A leucine lies exposed in the middle of a helical site on our target, a DUF2383 domain-containing protein from Bacillota, with charged and polar side chains around it. Against this site we compare variants of an 83-residue minibinder.

Target sequence: MKSQEAAVYREIQKNTDMAMKAIDTIAAKVYDDDLALQISRQSLEYAEIYNEASRQLIDGKAELYRSNALSDAMQKTEIHYHTMLNTSTGHLAEMMIRENNNGILELEKVLRHNENAGERPVSLAQQLIRLEEKNIKNLKQYL

Starting binder sequence: LKQKVSKRQRRYLIRIAVKAQKITRELTIEQGIFITDSEGTARNAAKAVLANGEHPEEVGLDTPEVVDLVMELLFADPDDLAN

Folding the sequences together gives this model.
Amino acid sequence: MKSQEAAVYREIQKNTDMAMKAIDTIAAKVYDDDLALQISRQSLEYAEIYNEASRQLIDGKAELYRSNALSDAMQKTEIHYHTMLNTSTGHLAEMMIRENNNGILELEKVLRHNENAGERPVSLAQQLIRLEEKNIKNLKQYL
Amino acid sequence: LKQKVSKRQRRYLIRIAVKAQKITRELTIEQGIFITDSEGTARNAAKAVLANGEHPEEVGLDTPEVVDLVMELLFADPDDLAN
């Protein structure tokens, strides 16, 4: 597997892994049943894309994305800090929207820096961008 | 989905769906290369949740009904859920 191809797949893994972990941390604070269901559906959609990126990297004999325990703890701490005094449904949705927008930005950057990655990793990254845009649209209903 | 269930039943189903989703996600992270069917994995997770301390008869549903309805909640078209 080419290094640019693997770099795109690993960013897809990182993006979806961070999204699923953020959902898990925020879900503990959600009391609105419809928001809880919405983010559960999103988490499963991210899991499918994560799994596809993992399969491509393994089939191509490339290294998988490895999450960092310190970075994971920092993400959880940031979420807890921003939800200490405000766990309203609208605030939780806003936090998730900001996280999704950051993910889109990182995906766009990895695509610009790896223009020779090939059609398959680019197509999966674009699928993830479309999913994150859809999720942002759906989350705005809770603001 | 579309008024098939009471509000009490729907709330119960969402709680089961959230638990099943968490199991499915954790398996995806831990065993990603072996999960090729997210719907099948989630269905098995829902069955496992129900086998462990749940009593769907208390809300007037049986286990097969709950599994099918949870799958609908997790995977049905969002337009169908808006009703």
């Amino acid at each position: 597997m080419k290094s640019q191809e693997a770099a795109v797949y690993r960013e897809i893994q990182k993006n979806t892994d961070m999204a699923m972990k953020a959902i898990d941390t925020i879900a503990a604070k959600v009391y609105d049943d419809d928001l809880a269901l919405q983010i559960s559906r999103q988490s499963l959609e991210y899991a499918e894309i994560y799994n596809e990126a993992s399969r491509q990297l393994i089939d191509g004999k490339a290294e998988l994305y490895r999450s960092n325990a310190l970075s994971d703890a920092m993400q959880k701490t940031e979420i807890h800090y921003h939800t200490m005094l405000n766990t309203s449904t609208g605030h939780l949705a806003e936090m998730m929207i900001r996280e999704n927008n950051n993910g889109i930005l990182e995906l766009e950057k990895v695509l610009r820096h790896n223009e020779n990655a090939g059609e398959r990793p680019v197509s999966l990254a674009q699928q993830l961008i479309r999913l994150e845009e859809k999720n942002i649209k759906n989350l705005k209903q809770y603001l | 989905l579309k008024q098939k269930v009471s509000k009490r039943q729907r709330r119960y189903l969402i709680r089961i769906a959230v638990k099943a989703q968490k199991i499915t996600r954790e398996l995806t992270i831990e065993q990603g290369i072996f999960i090729t069917d997210s719907e099948g994995t989630a269905r098995n997770a829902a069955k496992a949740v129900l086998a462990n301390g749940e009593h769907p008869e208390e809300v007037g549903l049986d286990t097969p009904e709950v599994v099918d309805l949870v799958m609908e909640l997790l995977f049905a078209d969002p337009d169908d859920l808006a009703n």

That leucine is the target's Leu44, and the binder surrounds it with Gln21 and Thr24 from helix 1 and Leu74 and Phe75 from helix 3. All structures and outcomes here are computed, and none has been confirmed by experiment. Each candidate is made from, and compared with, the working design, meaning the best one so far.

The first candidate changes arginine 10 to glutamate and leucine 74 to methionine. Relative to the working design, the pair is predicted to disfavor complex formation. In helix 1, Arg10 forms a salt bridge with target Asp34, whereas Glu10 pairs with target Arg41, and the binder docks differently. In helix 3, Leu74 rests against target Leu44, while Met74 only grazes target Glu48. Either the charge reversal or the lost packing could be responsible.

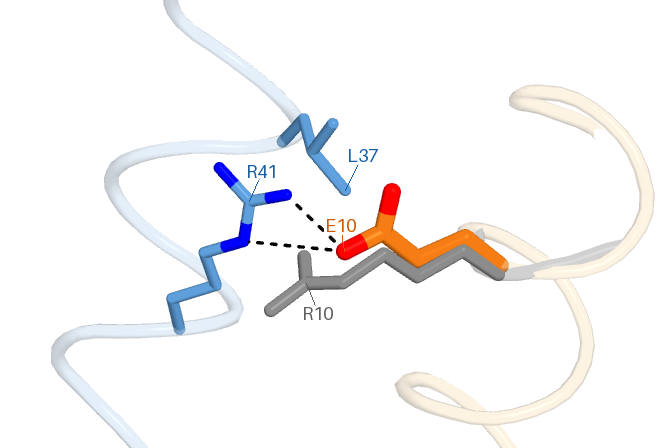
Arginine 10 to glutamate near target Leu37 and Arg41, with the old binder laid onto the new pose, the old side chain gray, the new one orange and target residues blue. Only one of the repeated predictions is pictured each time, with dashes for its possible hydrogen bonds; the text goes by what most predictions agree on, which may be fewer bonds.

When phenylalanine 34 to valine is introduced, the modelled complex is about as tight as before. Neither side chain holds a steady target contact from this loop after helix 1, which may explain the indifference. The working design keeps Phe34.

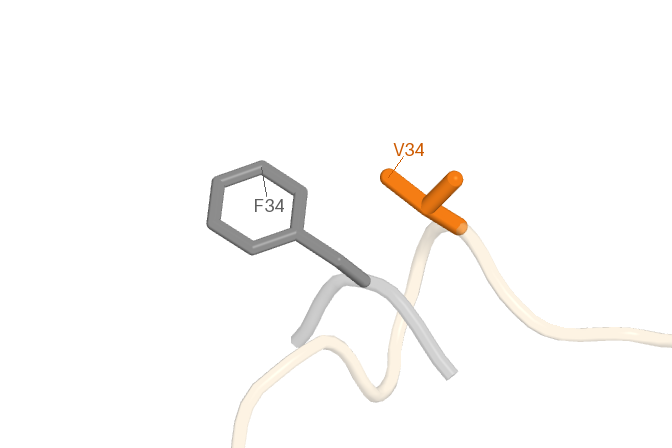
Phenylalanine 34 to valine, with no target residue close enough to draw.

Valine 18 to leucine: a worse binder, by prediction. Val18, in helix 1, brushes target Ala36 and Ser40, and the longer leucine packs against that alanine. Binder Gln21 gains a hydrogen bond to target Ser40 and binder Pro78 meets target Arg41, but binder Arg11 loses its salt bridge to target Asp33 and binder Leu73 its backbone hydrogen bond to Arg41. The extra bulk may shift the neighboring contacts.

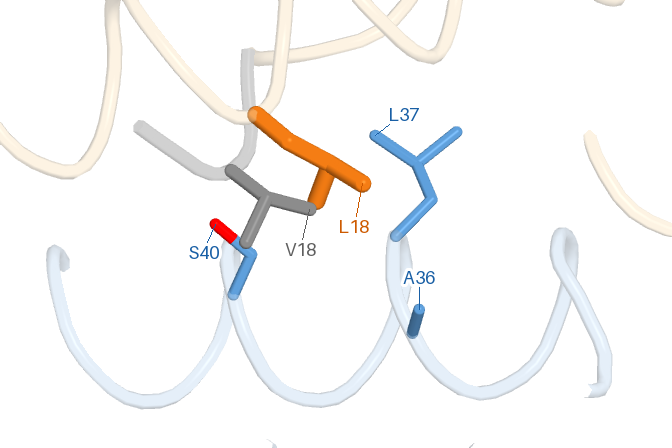
Valine 18 to leucine, with target Ala36, Leu37 and Ser40.

The bottom line on glycine 32 to leucine with glutamate 72 to glutamine is much poorer predicted binding. Beforehand, the loop backbone at Gly32 hydrogen-bonds to target Asn51, and Glu72 in helix 3 just reaches target Arg41. Afterward the binder cannot be placed reliably, so there are no new contacts to read. Glycine permits backbone shapes that leucine resists, but this pair does not isolate the cause.

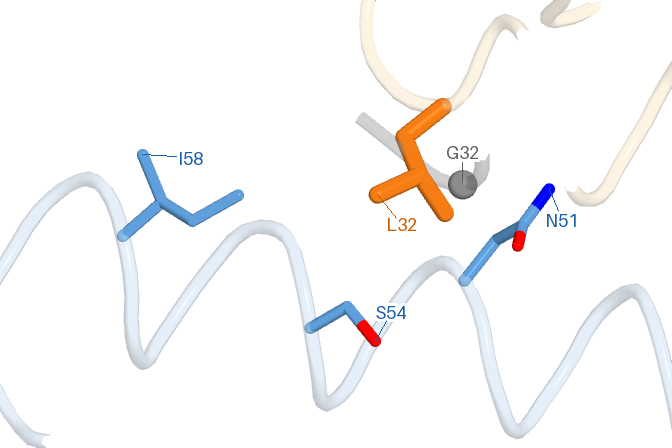
Glycine 32 to leucine, with target Asn51, Ser54 and Ile58.

Relative to the working design, glutamate 72 to aspartate seems to leave predicted complex formation unaffected. The shorter side chain keeps the charge and gives up only a marginal contact with target Arg41, which apparently contributes little. Glu72 stays.

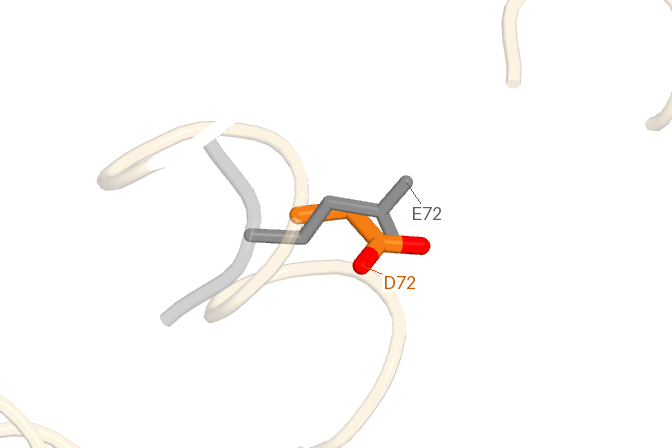
Glutamate 72 to aspartate, with no target residue within drawing range.

When serine 38 to valine is introduced, the modelled complex is tighter. Ser38, in helix 2, lies against target Glu48, and valine keeps that contact while also reaching target Leu44. Covering more of this leucine with a nonpolar group plausibly outweighs the contact lost between binder Leu81 and target Arg41. Val38 enters the working design.

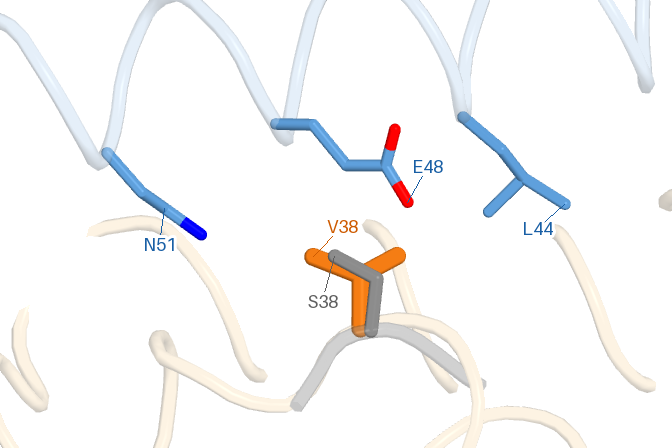
Serine 38 to valine, with target Leu44, Glu48 and Asn51.

Isoleucine 14 to leucine: a far worse binder in the prediction. Both isomers sit against target Asp33 and Leu37 from helix 1, although binder Val18 loses the packing it now has with target Ala36. The contacts hardly explain so large a drop; perhaps the fit depends on where the side chain branches.

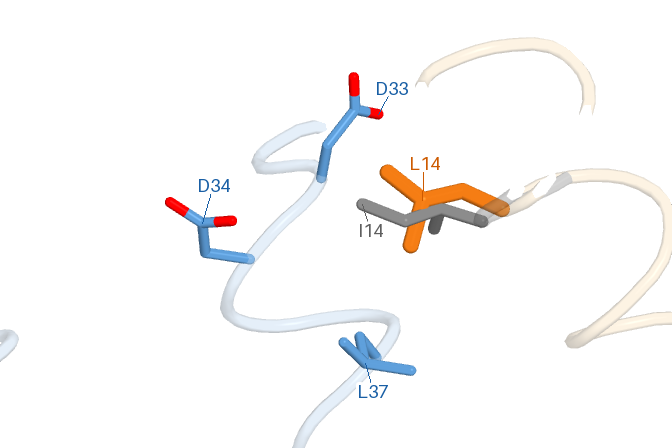
Isoleucine 14 to leucine, with target Asp33, Asp34 and Leu37.

For leucine 73 to glutamine, the bottom line is much poorer computed binding. Either residue in this helix 3 position touches target Leu37 and makes a backbone hydrogen bond to target Arg41. With glutamine, however, binder Ile14 loses its hold on Leu37. A polar amide probably unsettles the small hydrophobic cluster there.

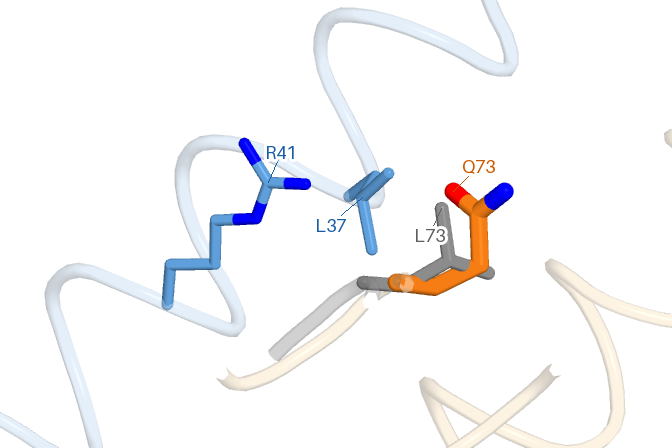
Leucine 73 to glutamine, with target Leu37 and Arg41.

Relative to the working design, which now carries Val38, valine 18 to leucine is again predicted to disfavor complex formation. Both residues contact target Ala36, and the backbone of binder Gly32 even gains a hydrogen bond to target Asn51. These contacts do not account for the loss, but the same result in two backgrounds suggests limited room.

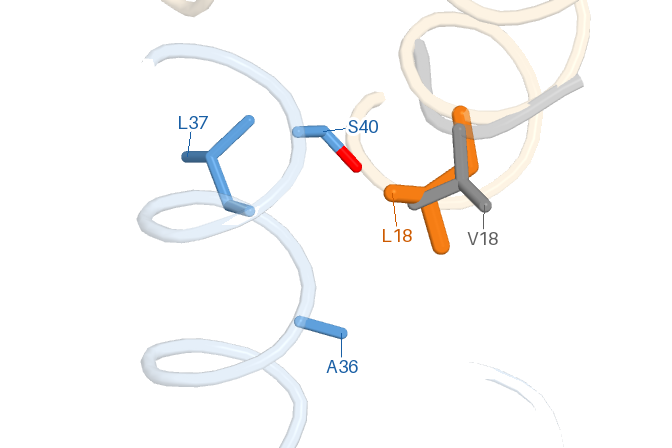
Valine 18 to leucine, beside target Ala36, Leu37 and Ser40.

When valine 38 to leucine is introduced, the expected strength of the complex is essentially no different. Leucine keeps the contact with target Glu48 but leaves target Leu44. Hydrogen bonds gained from binder Gln21 to target Ser40 and from the binder's Gly32 backbone to target Asn51 may compensate. Val38 stays.

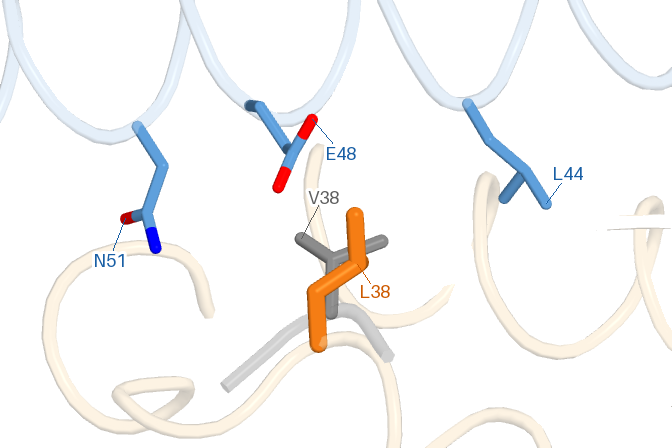
Valine 38 to leucine, with target Leu44, Glu48 and Asn51.

Valine 18 to methionine: a worse binder, as modelled. Methionine still meets target Ala36. Binder Lys2 gains a salt bridge to target Asp34 and binder Thr28 reaches target Asn51, yet binder Ile14 parts from target Leu37. As with leucine, a longer side chain here may keep helix 1 from seating well.

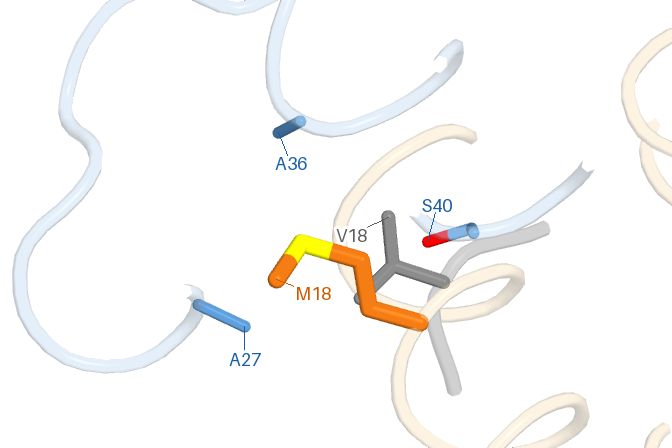
Valine 18 to methionine, with target Ala27, Ala36 and Ser40.

The bottom line on arginine 25 to tyrosine is improved predicted binding. Arg25, in helix 1, leans on target Met20 and forms a salt bridge with target Asp24. Tyrosine spreads across target Met20, Lys21 and Asp24, while binder Lys22 picks up a bridge to Asp24 and binder Thr28 contacts Met20. The ring seems to add packing while a neighbor satisfies the charge. Tyr25 is carried forward.

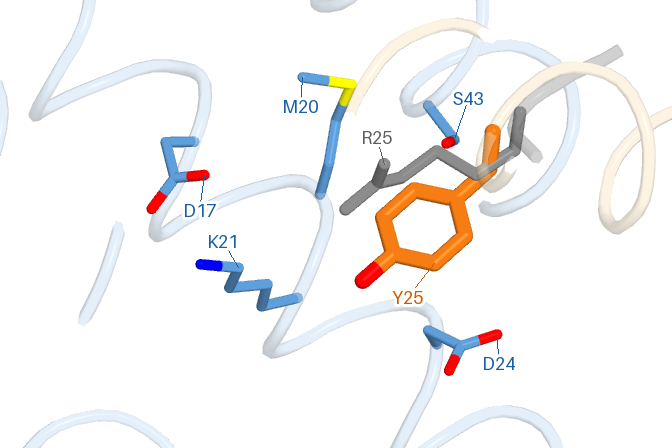
Arginine 25 to tyrosine, with target Asp17, Met20, Lys21, Asp24 and Ser43.

Relative to the working design, alanine 46 to valine appears to leave computed complex formation unchanged. This helix 2 position makes no lasting target contact with either residue, and the mutation is not kept.

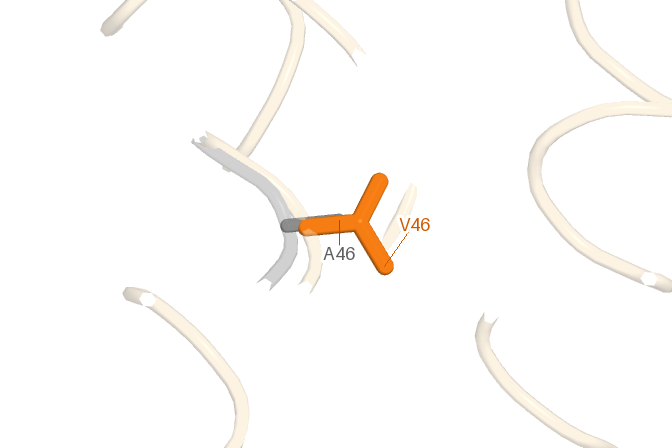
Alanine 46 to valine, with no target residue near enough to show.

When glycine 32 to serine is introduced, the modelled complex is far weaker. Gly32 skims target Tyr50 and Asn51, whereas serine lightly touches target Leu64, and binder Thr28 loses its packing with target Met20. Since even a small side chain is costly, the loop probably needs glycine's backbone freedom or its lack of bulk. That would also fit the earlier candidate with leucine here.

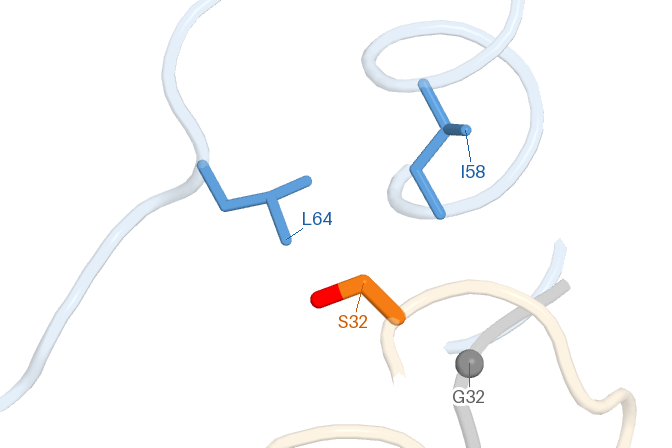
Glycine 32 to serine, with target Ile58 and Leu64 and the old binder laid onto the new pose.

Phenylalanine 34 to valine with proline 78 to aspartate: a better binder, by prediction. Where Phe34 has no steady contact, Val34 lightly touches target Asn51, Ser54, Arg55 and Ile58. In the loop after helix 3, Asp78 only grazes target Arg41, as proline does, though its negative charge may suit that neighbor. Binder Ile29 gains packing with target Asp17, Met20 and Lys21, while binder Thr28 leaves Met20. Val34 alone is neutral in an earlier background and Asp78 is never tried alone, so neither can take sole credit. Both are kept.

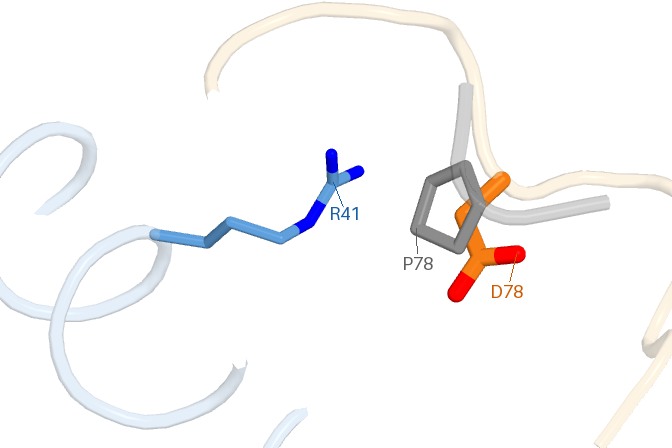
Proline 78 to aspartate, with target Arg41.

For leucine 73 to tryptophan, the bottom line is that predicted binding is about the same. Tryptophan preserves the packing with target Leu37 and the backbone hydrogen bond to target Arg41, and binder Leu74 gains contact with target Ser40. Set beside the glutamine result, this suggests that hydrophobic character matters more here than size. Leu73 stays.

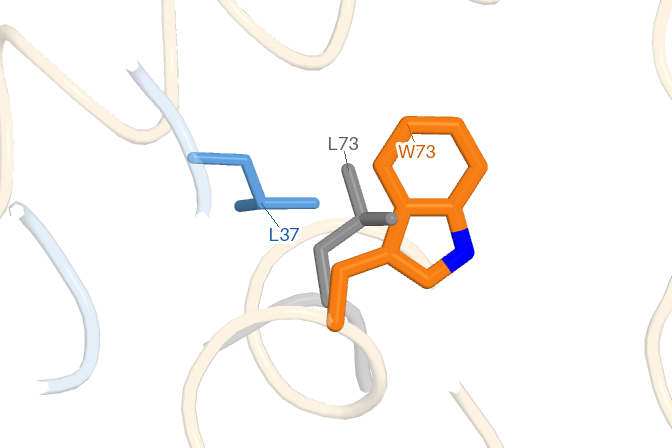
Leucine 73 to tryptophan, with target Leu37.

The best design overall carries arginine 25 to tyrosine, phenylalanine 34 to valine, serine 38 to valine and proline 78 to aspartate. It ranks far above the start in predicted binding, and its interface is modelled with confidence.

Final binder sequence: LKQKVSKRQRRYLIRIAVKAQKITYELTIEQGIVITDVEGTARNAAKAVLANGEHPEEVGLDTPEVVDLVMELLFADDDDLAN

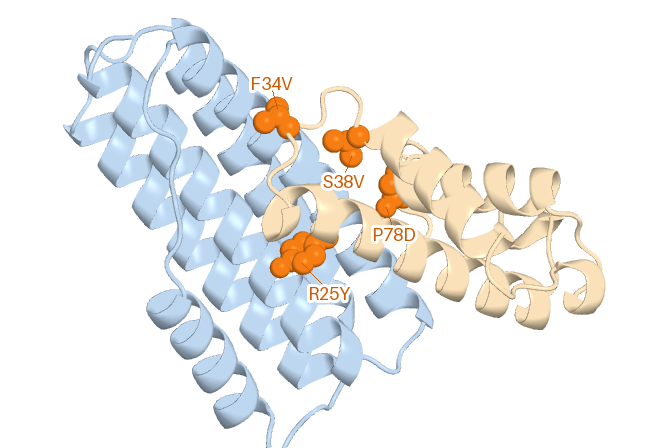
The whole final complex, with the target pale blue, the binder pale orange and the side chains that differ from the start as orange spheres.

The predictions favor a binder that covers three nonpolar spots on this target. Around target Leu44, they favor valine over serine at binder position 38, with leucine about as good, alongside binder Gln21, Thr24, Leu74 and Phe75. At target Leu37, they favor isoleucine at binder position 14 and a hydrophobic residue, leucine or tryptophan, at 73. Over target Met20 and Lys21, they favor the ring of binder Tyr25, accompanied by Ile29. The binder also does best with compact Val18 facing target Ala36, glycine at position 32, and Val34 and Asp78 taken together.

Polar contacts frame this packing in the final model. Binder Arg10 and Lys22 pair with target Asp34 and Asp24, and binder Gln21 hydrogen-bonds to target Ser43. The binder's backbone bonds to target Asn51 at Ile35, and to target Arg41 at Leu73 and Ala76.

On the binder, the predictions argue most strongly against replacing Gly32, placing leucine at 14 or placing glutamine at 73. They also disfavor longer side chains at 18, and glutamate at 10 combined with methionine at 74.